The binder covers a largely helical patch, edged by loops, on a DUF1858 domain-containing protein from Bacillota. The surface mixes hydrophobic side chains with polar and charged ones.

Target sequence: MAKQIKLSQTVYELVTAYPEIVPILVSIGLDGVTNPALLNTAGRFMTLPKGAQMKQIPLSQIVATLTENDFEVIADD

The binder is an antibody Fv, made of heavy-chain (HC) and light-chain (LC) variable domains.

Starting sequences: VH: QVQLVQSGAEVKKPGASVKVSCKASGYTFTDLEIHWVRQAPGQGLEWMGYIFPKYGIKKYNEKFKGKATMTSDTSASTAYMELSSLRSDDTAVYYCAREKDPSAPYFVYWGQGTTVTVSS VL: DIVMTQSPSTLSASVGDRVTITCKASQSVLKFLAWYQQKPGKAPKLLISDATNLQSGVPSRFSGSGSGTEFTLTISSLQPDDFATYFCQQAANGILTFGQGTKLEIK

Structure prediction before any mutation:
Amino acid sequence: MAKQIKLSQTVYELVTAYPEIVPILVSIGLDGVTNPALLNTAGRFMTLPKGAQMKQIPLSQIVATLTENDFEVIADD
Amino acid sequence: QVQLVQSGAEVKKPGASVKVSCKASGYTFTDLEIHWVRQAPGQGLEWMGYIFPKYGIKKYNEKFKGKATMTSDTSASTAYMELSSLRSDDTAVYYCAREKDPSAPYFVYWGQGTTVTVSS
Amino acid sequence: DIVMTQSPSTLSASVGDRVTITCKASQSVLKFLAWYQQKPGKAPKLLISDATNLQSGVPSRFSGSGSGTEFTLTISSLQPDDFATYFCQQAANGILTFGQGTKLEIK
Repeated sequence: MAKQIKLSQTVYELVTAYPEIVPILVSIGLDGVTNPALLNTAGRFMTLPKGAQMKQIPLSQIVATLTENDFEVIADD
Repeated sequence: QVQLVQSGAEVKKPGASVKVSCKASGYTFTDLEIHWVRQAPGQGLEWMGYIFPKYGIKKYNEKFKGKATMTSDTSASTAYMELSSLRSDDTAVYYCAREKDPSAPYFVYWGQGTTVTVSS
Repeated sequence: DIVMTQSPSTLSASVGDRVTITCKASQSVLKFLAWYQQKPGKAPKLLISDATNLQSGVPSRFSGSGSGTEFTLTISSLQPDDFATYFCQQAANGILTFGQGTKLEIK
């Protein structure tokens, strides 16, 4: 029963759908998601690929960590 | 100096397809999203979707799923949008636009627009 | 989709007038609203981001206000260069929508 996500979803959408994603994102360096003010502002248009680019984290590392934690990244549009 | 330069005007018959190009310069092409916006004659602006060239990630306005296909060629710093099964109501000016920065998607840089005319 | 409704659709005014254009959202977009100016045959030009932030190179007679569901673009003293069509755009949920436009015409 993997939790399915798309890389085009916003961080706000992901956290709203799966609050348990927050500590996973923090563990890979995307810790802005713990700030409710940032989540309700930047988080409404921030995506995992954008975050990876800004923080210089390999997107493949983010996907691998999510897969280890019962998430499945499915095809974008 | 950031520039987006689009391909020239196209006249097509219903049922054909068209591929519009958007060549970017003045920044690292893979770093930012390229969005597509259309404007039918005498009408407002409609957001069609975006491509993030670094990862090939796309998001389409639901209205244009199945009509539009967005691609990019990172070696040519060029984004493309293909429209299939053209109908007369696809007649519009099509713009590419780059987001201002990775924050909220507001558009400072626009292509000059590509007029696509579909007539029977 | 968040529907953006502008009023008025057409506005006639004279040089020197103060003009106001309103944009209403069908649900809250917080502060995530932009205003664009468009002249015939040209791409839109960004005037204001985040409801109130004037873009570099845009004259100070332009100002934006509002949050949530109601937003206003004001031109304090209309100049000849300001006759154009104006659009609002929301960016609150990853699906972008524009208002239908307001055409500002010389009276």

Numbering runs sequentially along each chain, and residues without an HC or LC label belong to the target. Each mutant is built on the best design so far, called the template. All structures, and the effects of every change, are inferred from computed models rather than measured.

The first mutant, HC Y50→H, replaces a CDR-H2 tyrosine that only grazes S8 and T47. Its predicted effect, relative to the template, is to reduce binding. The complex can no longer be modelled with confidence. Since the tyrosine makes so little contact, its large ring may serve mainly to support neighboring binder residues.

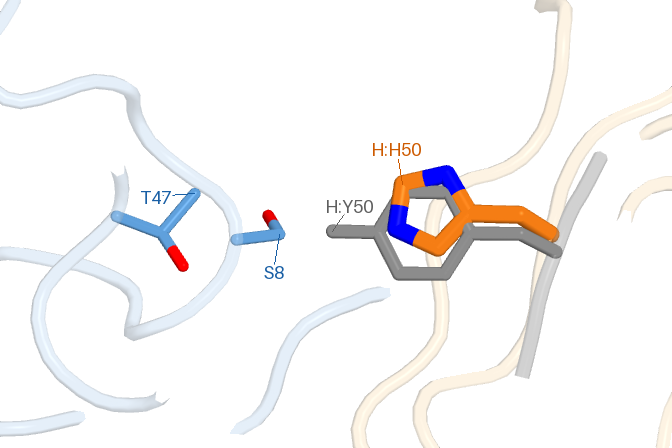
HC Y50→H is shown near S8 and T47, with the old side chain in gray, the new one in orange and target residues in blue. Dashes in these pictures mark polar contacts in a single prediction; the text goes by what most predictions agree on, which may be fewer bonds.

HC V108→A trims a CDR-H3 valine that has no consistent contact with the target. In predicted binding, the advantage goes to the template. The mutant has no reliable bound structure, and target contacts do not explain the loss. The valine may help brace the base of the loop.

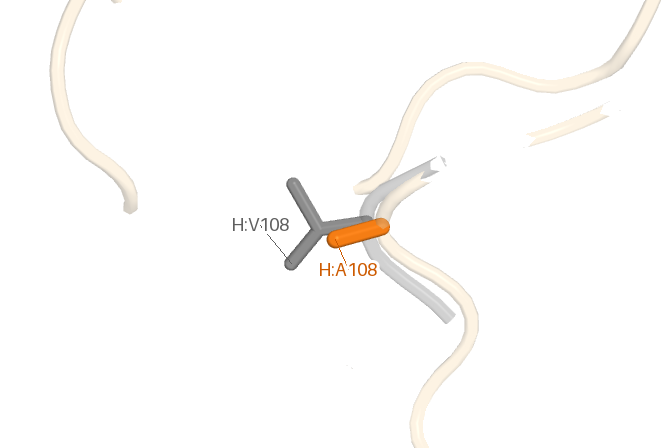
HC V108→A is shown with no target residue near enough to draw.

HC Y55→M puts a flexible side chain in place of a CDR-H2 ring that rests against P49 and L59. The change is expected to weaken binding. The antibody's placement becomes uncertain, perhaps because methionine, though hydrophobic, lacks the broad, rigid face that tyrosine offers these residues.

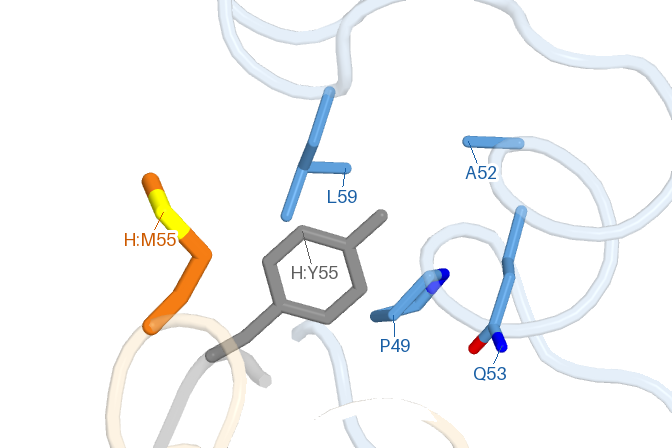
HC Y55→M is shown with P49, A52, Q53 and L59.

HC Y50→V returns to the tyrosine bordering S8 and T47, this time with a small, branched side chain. This mutant is predicted to bind less well than the template. No dependable complex emerges. Neither histidine nor valine stands in for tyrosine, which suggests that a ring or hydrophobicity alone is insufficient and that size matters.

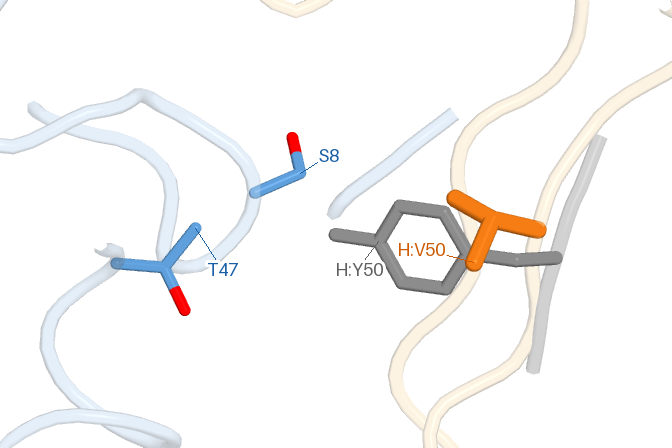
HC Y50→V is shown beside S8 and T47.

HC S103→R lengthens and charges a CDR-H3 residue that lightly brushes F45. Mutant against template is a tie in computed binding. The arginine lies against M54, while elsewhere HC K65 comes near the similarly charged K6. The added packing and the repulsion may offset each other, and the template keeps its serine.

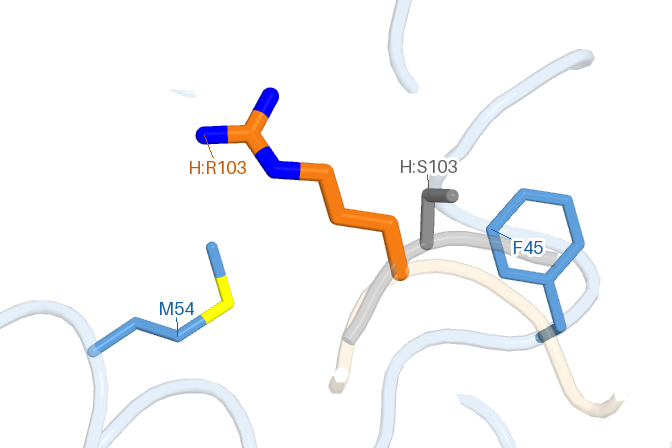
HC S103→R is shown with F45 and M54.

HC F52→G removes a CDR-H2 ring that lies across P49, K50 and Q53. The change weakens predicted binding. No convincing bound arrangement remains. Glycine probably leaves a gap where the ring covered the target helix, and it may loosen the loop as well.

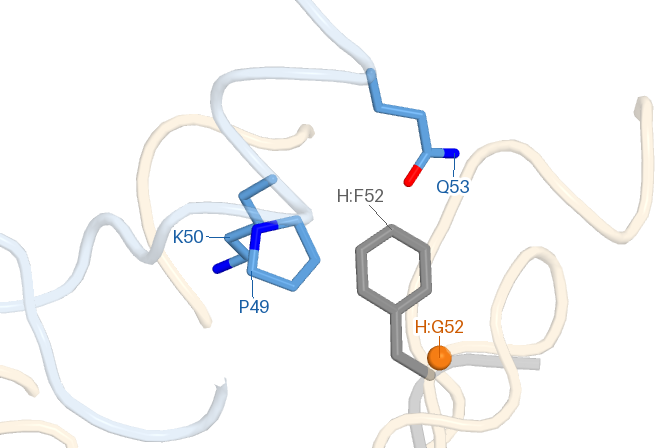
HC F52→G is shown against P49, K50 and Q53.

HC E33→D shortens a CDR-H1 glutamate that both touches K50 and forms a salt bridge with it. The modelled effect is to reduce binding relative to the template. The mutant's contacts cannot be assigned reliably. Because the charge is preserved, the likely cause is geometric: a carboxylate held closer to the backbone may fit its surroundings poorly.

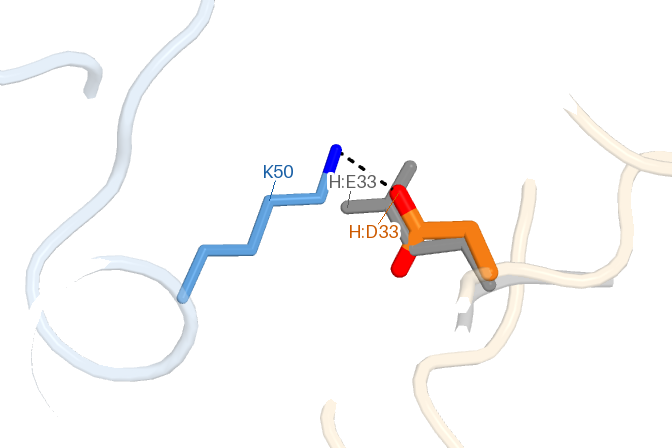
HC E33→D is shown next to K50.

LC G94→D adds an acidic side chain to a CDR-L3 glycine in marginal contact with R44. The binding prediction favors the template. The mutant settles into no trustworthy orientation, despite the nearby positive charge. Aspartate may crowd the interface, or the loop may need a backbone shape that glycine adopts more easily.

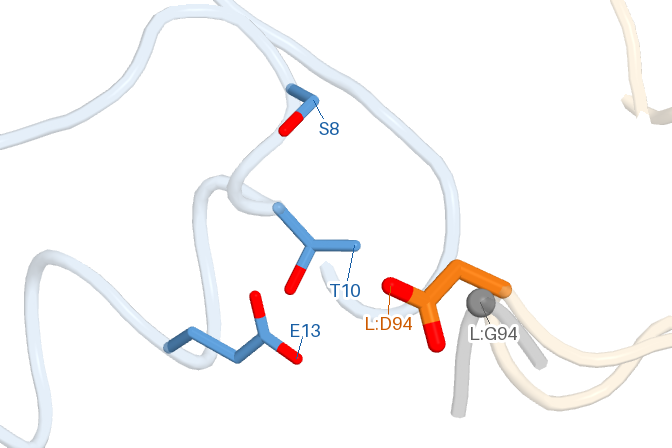
LC G94→D is shown with S8, T10 and E13.

HC P102→A alters a CDR-H3 proline that sits against M54 and hydrogen-bonds to K50 through its backbone. The change leaves predicted binding about as it is and is not kept. Alanine still meets M54, but the hydrogen bond disappears. Apparently neither that bond nor the rigidity of proline is essential.

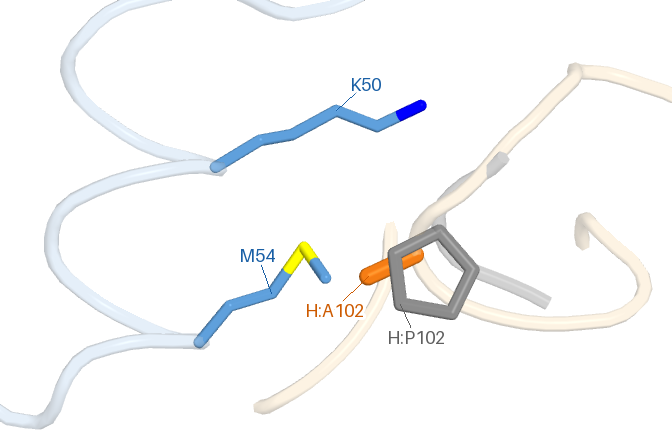
HC P102→A is shown with K50 and M54.

HC E99→Y exchanges a CDR-H3 glutamate, salt-bridged to K50, for a neutral aromatic residue. This mutant is expected to reduce binding sharply. Its position on the target is unresolved. Tyrosine probably deprives the lysine of an important countercharge while forcing a bulky ring into the space beside it.

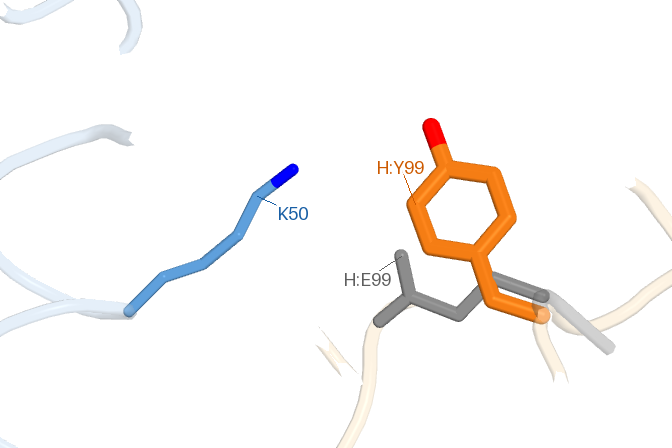
HC E99→Y is shown beside K50.

HC P102→L places a larger aliphatic side chain at the proline that contacts M54 and, by its backbone, K50. In predicted binding, the advantage goes to the mutant by a wide margin, and it becomes the template. Leucine packs against both Q53 and M54, and the backbone of HC S103 now hydrogen-bonds to K50. HC E33 loses its salt bridge to K50, and HC I57 its contact with P49. Since alanine made little difference, the gain probably comes from covering more of the helix, rather than from simply removing proline.

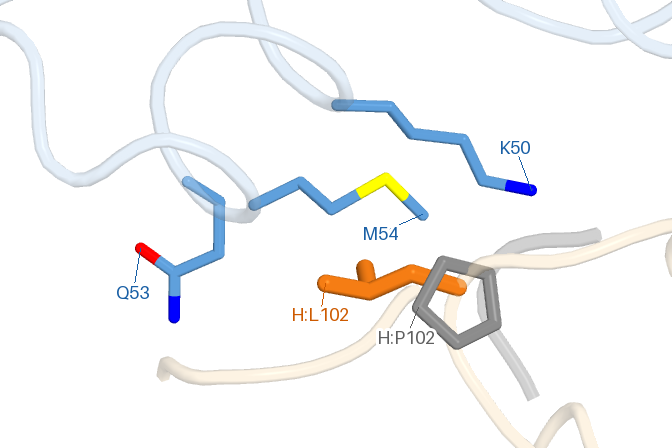
HC P102→L is shown with K50, Q53 and M54.

LC F32→L replaces a CDR-L1 ring that leans on T41 and F45. The change greatly strengthens modelled binding and is carried forward. Leucine retains the contact with F45 and gives up the one with T41, so the contacts alone do not account for the gain. A smaller side chain may let the light chain seat more comfortably against this helix.

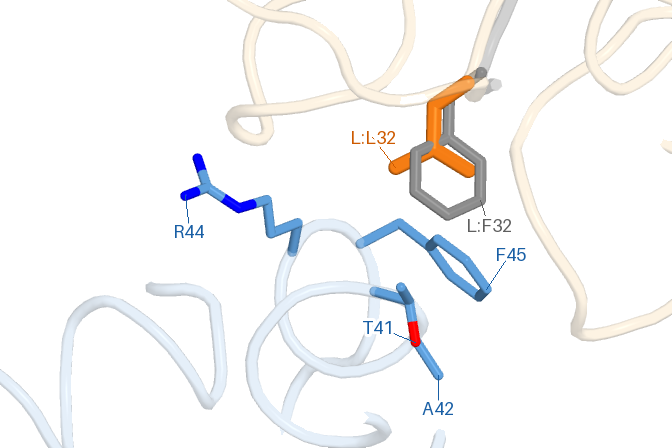
LC F32→L is shown with T41, A42, R44 and F45.

HC L102→V shortens the leucine that now covers Q53 and M54. The mutant does essentially nothing to predicted binding, so leucine stays. Valine touches K50, Q53 and M54, the HC E33 salt bridge returns, and LC L30 and LC L32 meet R44. In exchange, the hydrogen bonds from HC Y55 to Q53 and from HC S103 to K50 are lost, as is the contact of HC A104 with F45. Valine and leucine both reach Q53, unlike proline and alanine, which may explain why either serves.

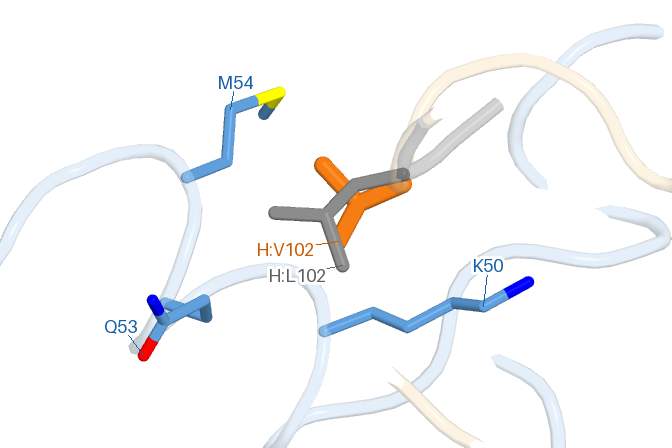
HC L102→V is shown with K50, Q53 and M54.

HC I57→V + HC A104→E changes two loops at once. The CDR-H2 isoleucine contacts L7, S8, P49 and D76, while the CDR-H3 alanine rests on F45. The mutant has the advantage in computed binding, and both changes enter the template. Valine keeps only L7 and S8, and glutamate just skims F45. Elsewhere, HC L102 gains contact with K50 and LC L32 with R44, while HC S103 loses its backbone bond to K50. The interface may have settled into a better overall fit, but neither change can be credited separately.

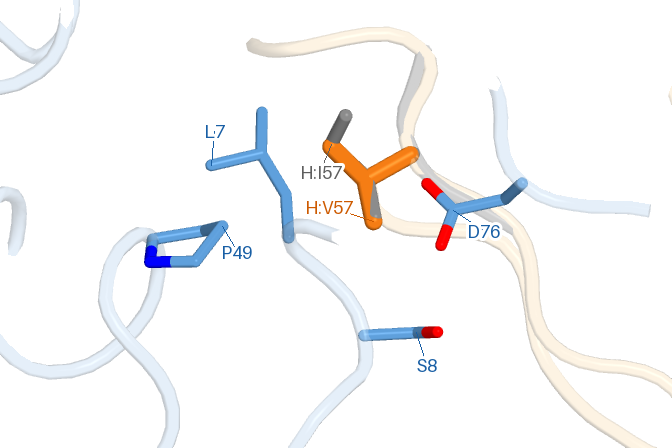
HC I57→V is shown with L7, S8, P49 and D76.

HC D31→N + HC V57→Y neutralizes a CDR-H1 aspartate that hydrogen-bonds to Q53 and enlarges the valine lying on L7 and S8. Together, the changes are predicted to weaken binding, and neither is kept. Asparagine preserves the bond to Q53 and packs against it. Tyrosine touches L7, S8 and D76 and hydrogen-bonds to the latter two. HC K59 also gains a bond to the S8 backbone, while HC Y55 loses its bond to Q53. These richer contacts do not explain the decline, and either change could be responsible. New hydrogen bonds do not always repay the cost of stripping water from polar groups.

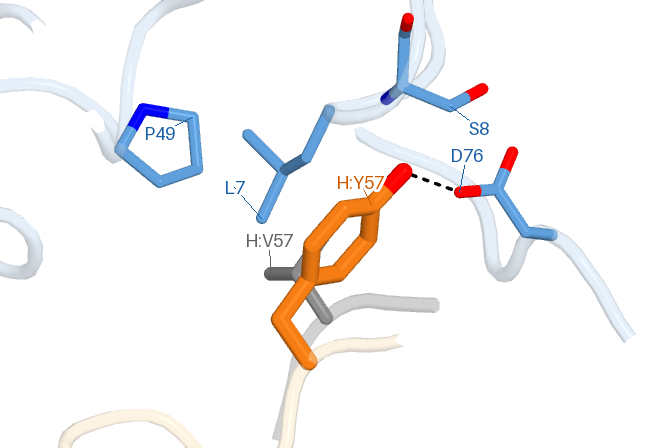
HC V57→Y is shown with L7, S8, P49 and D76.

HC K54→A truncates a CDR-H2 lysine that hydrogen-bonds to Q53. The change leaves expected binding much as it is, and the template is retained. Alanine scarcely reaches Q53. The lysine's bond probably contributes little, perhaps because Q53 has other partners in HC D31 and HC Y55.

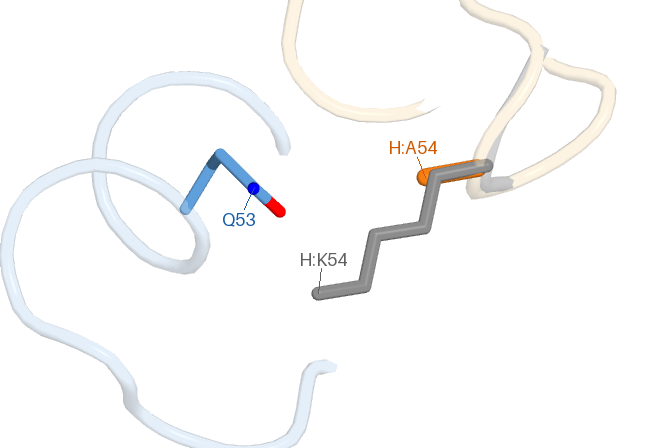
HC K54→A is shown beside Q53.

The best design of the series carries HC I57→V + HC P102→L + HC A104→E + LC F32→L. It is predicted to bind far better than the starting antibody, and its interface is modelled with confidence.

Final sequences: VH: QVQLVQSGAEVKKPGASVKVSCKASGYTFTDLEIHWVRQAPGQGLEWMGYIFPKYGVKKYNEKFKGKATMTSDTSASTAYMELSSLRSDDTAVYYCAREKDLSEPYFVYWGQGTTVTVSS VL: DIVMTQSPSTLSASVGDRVTITCKASQSVLKLLAWYQQKPGKAPKLLISDATNLQSGVPSRFSGSGSGTEFTLTISSLQPDDFATYFCQQAANGILTFGQGTKLEIK

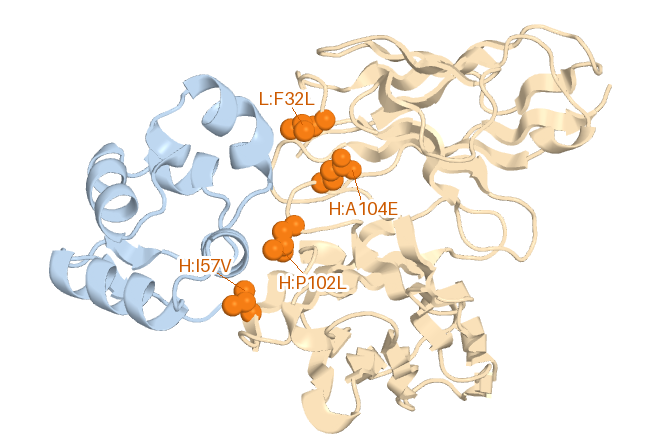
The whole final complex is shown with the target in pale blue, the binder in pale orange and the side chains that differ from the start as orange spheres.

Against this target, the predictions favor a binder built around the helix running from P49 to M54. Glutamate at HC 99 supplies the countercharge to K50, and aromatic rings at HC 52 and HC 55 cover P49 and its neighbors. A branched aliphatic residue at HC 102, either leucine or valine, spans K50, Q53 and M54. Beside this core, leucine is preferred to phenylalanine at LC 32, where it meets R44 and shares F45 with HC P105. Valine at HC 57, facing L7 and S8, is favored in combination with glutamate at HC 104. There is some latitude at HC 54, which accepts alanine, and at HC 103, which accepts arginine in the starting antibody.

The predictions disfavor removing the CDR-H2 rings, putting tyrosine in place of the acid at HC 99, shortening HC E33, or pairing asparagine at HC 31 with tyrosine at HC 57. They also favor keeping HC Y50, HC V108 and LC G94, although these touch the target little or not at all. Overall, the modelled surface rewards a charge partner for K50 surrounded by well-fitted hydrophobic side chains, and extra contacts alone do not reliably help.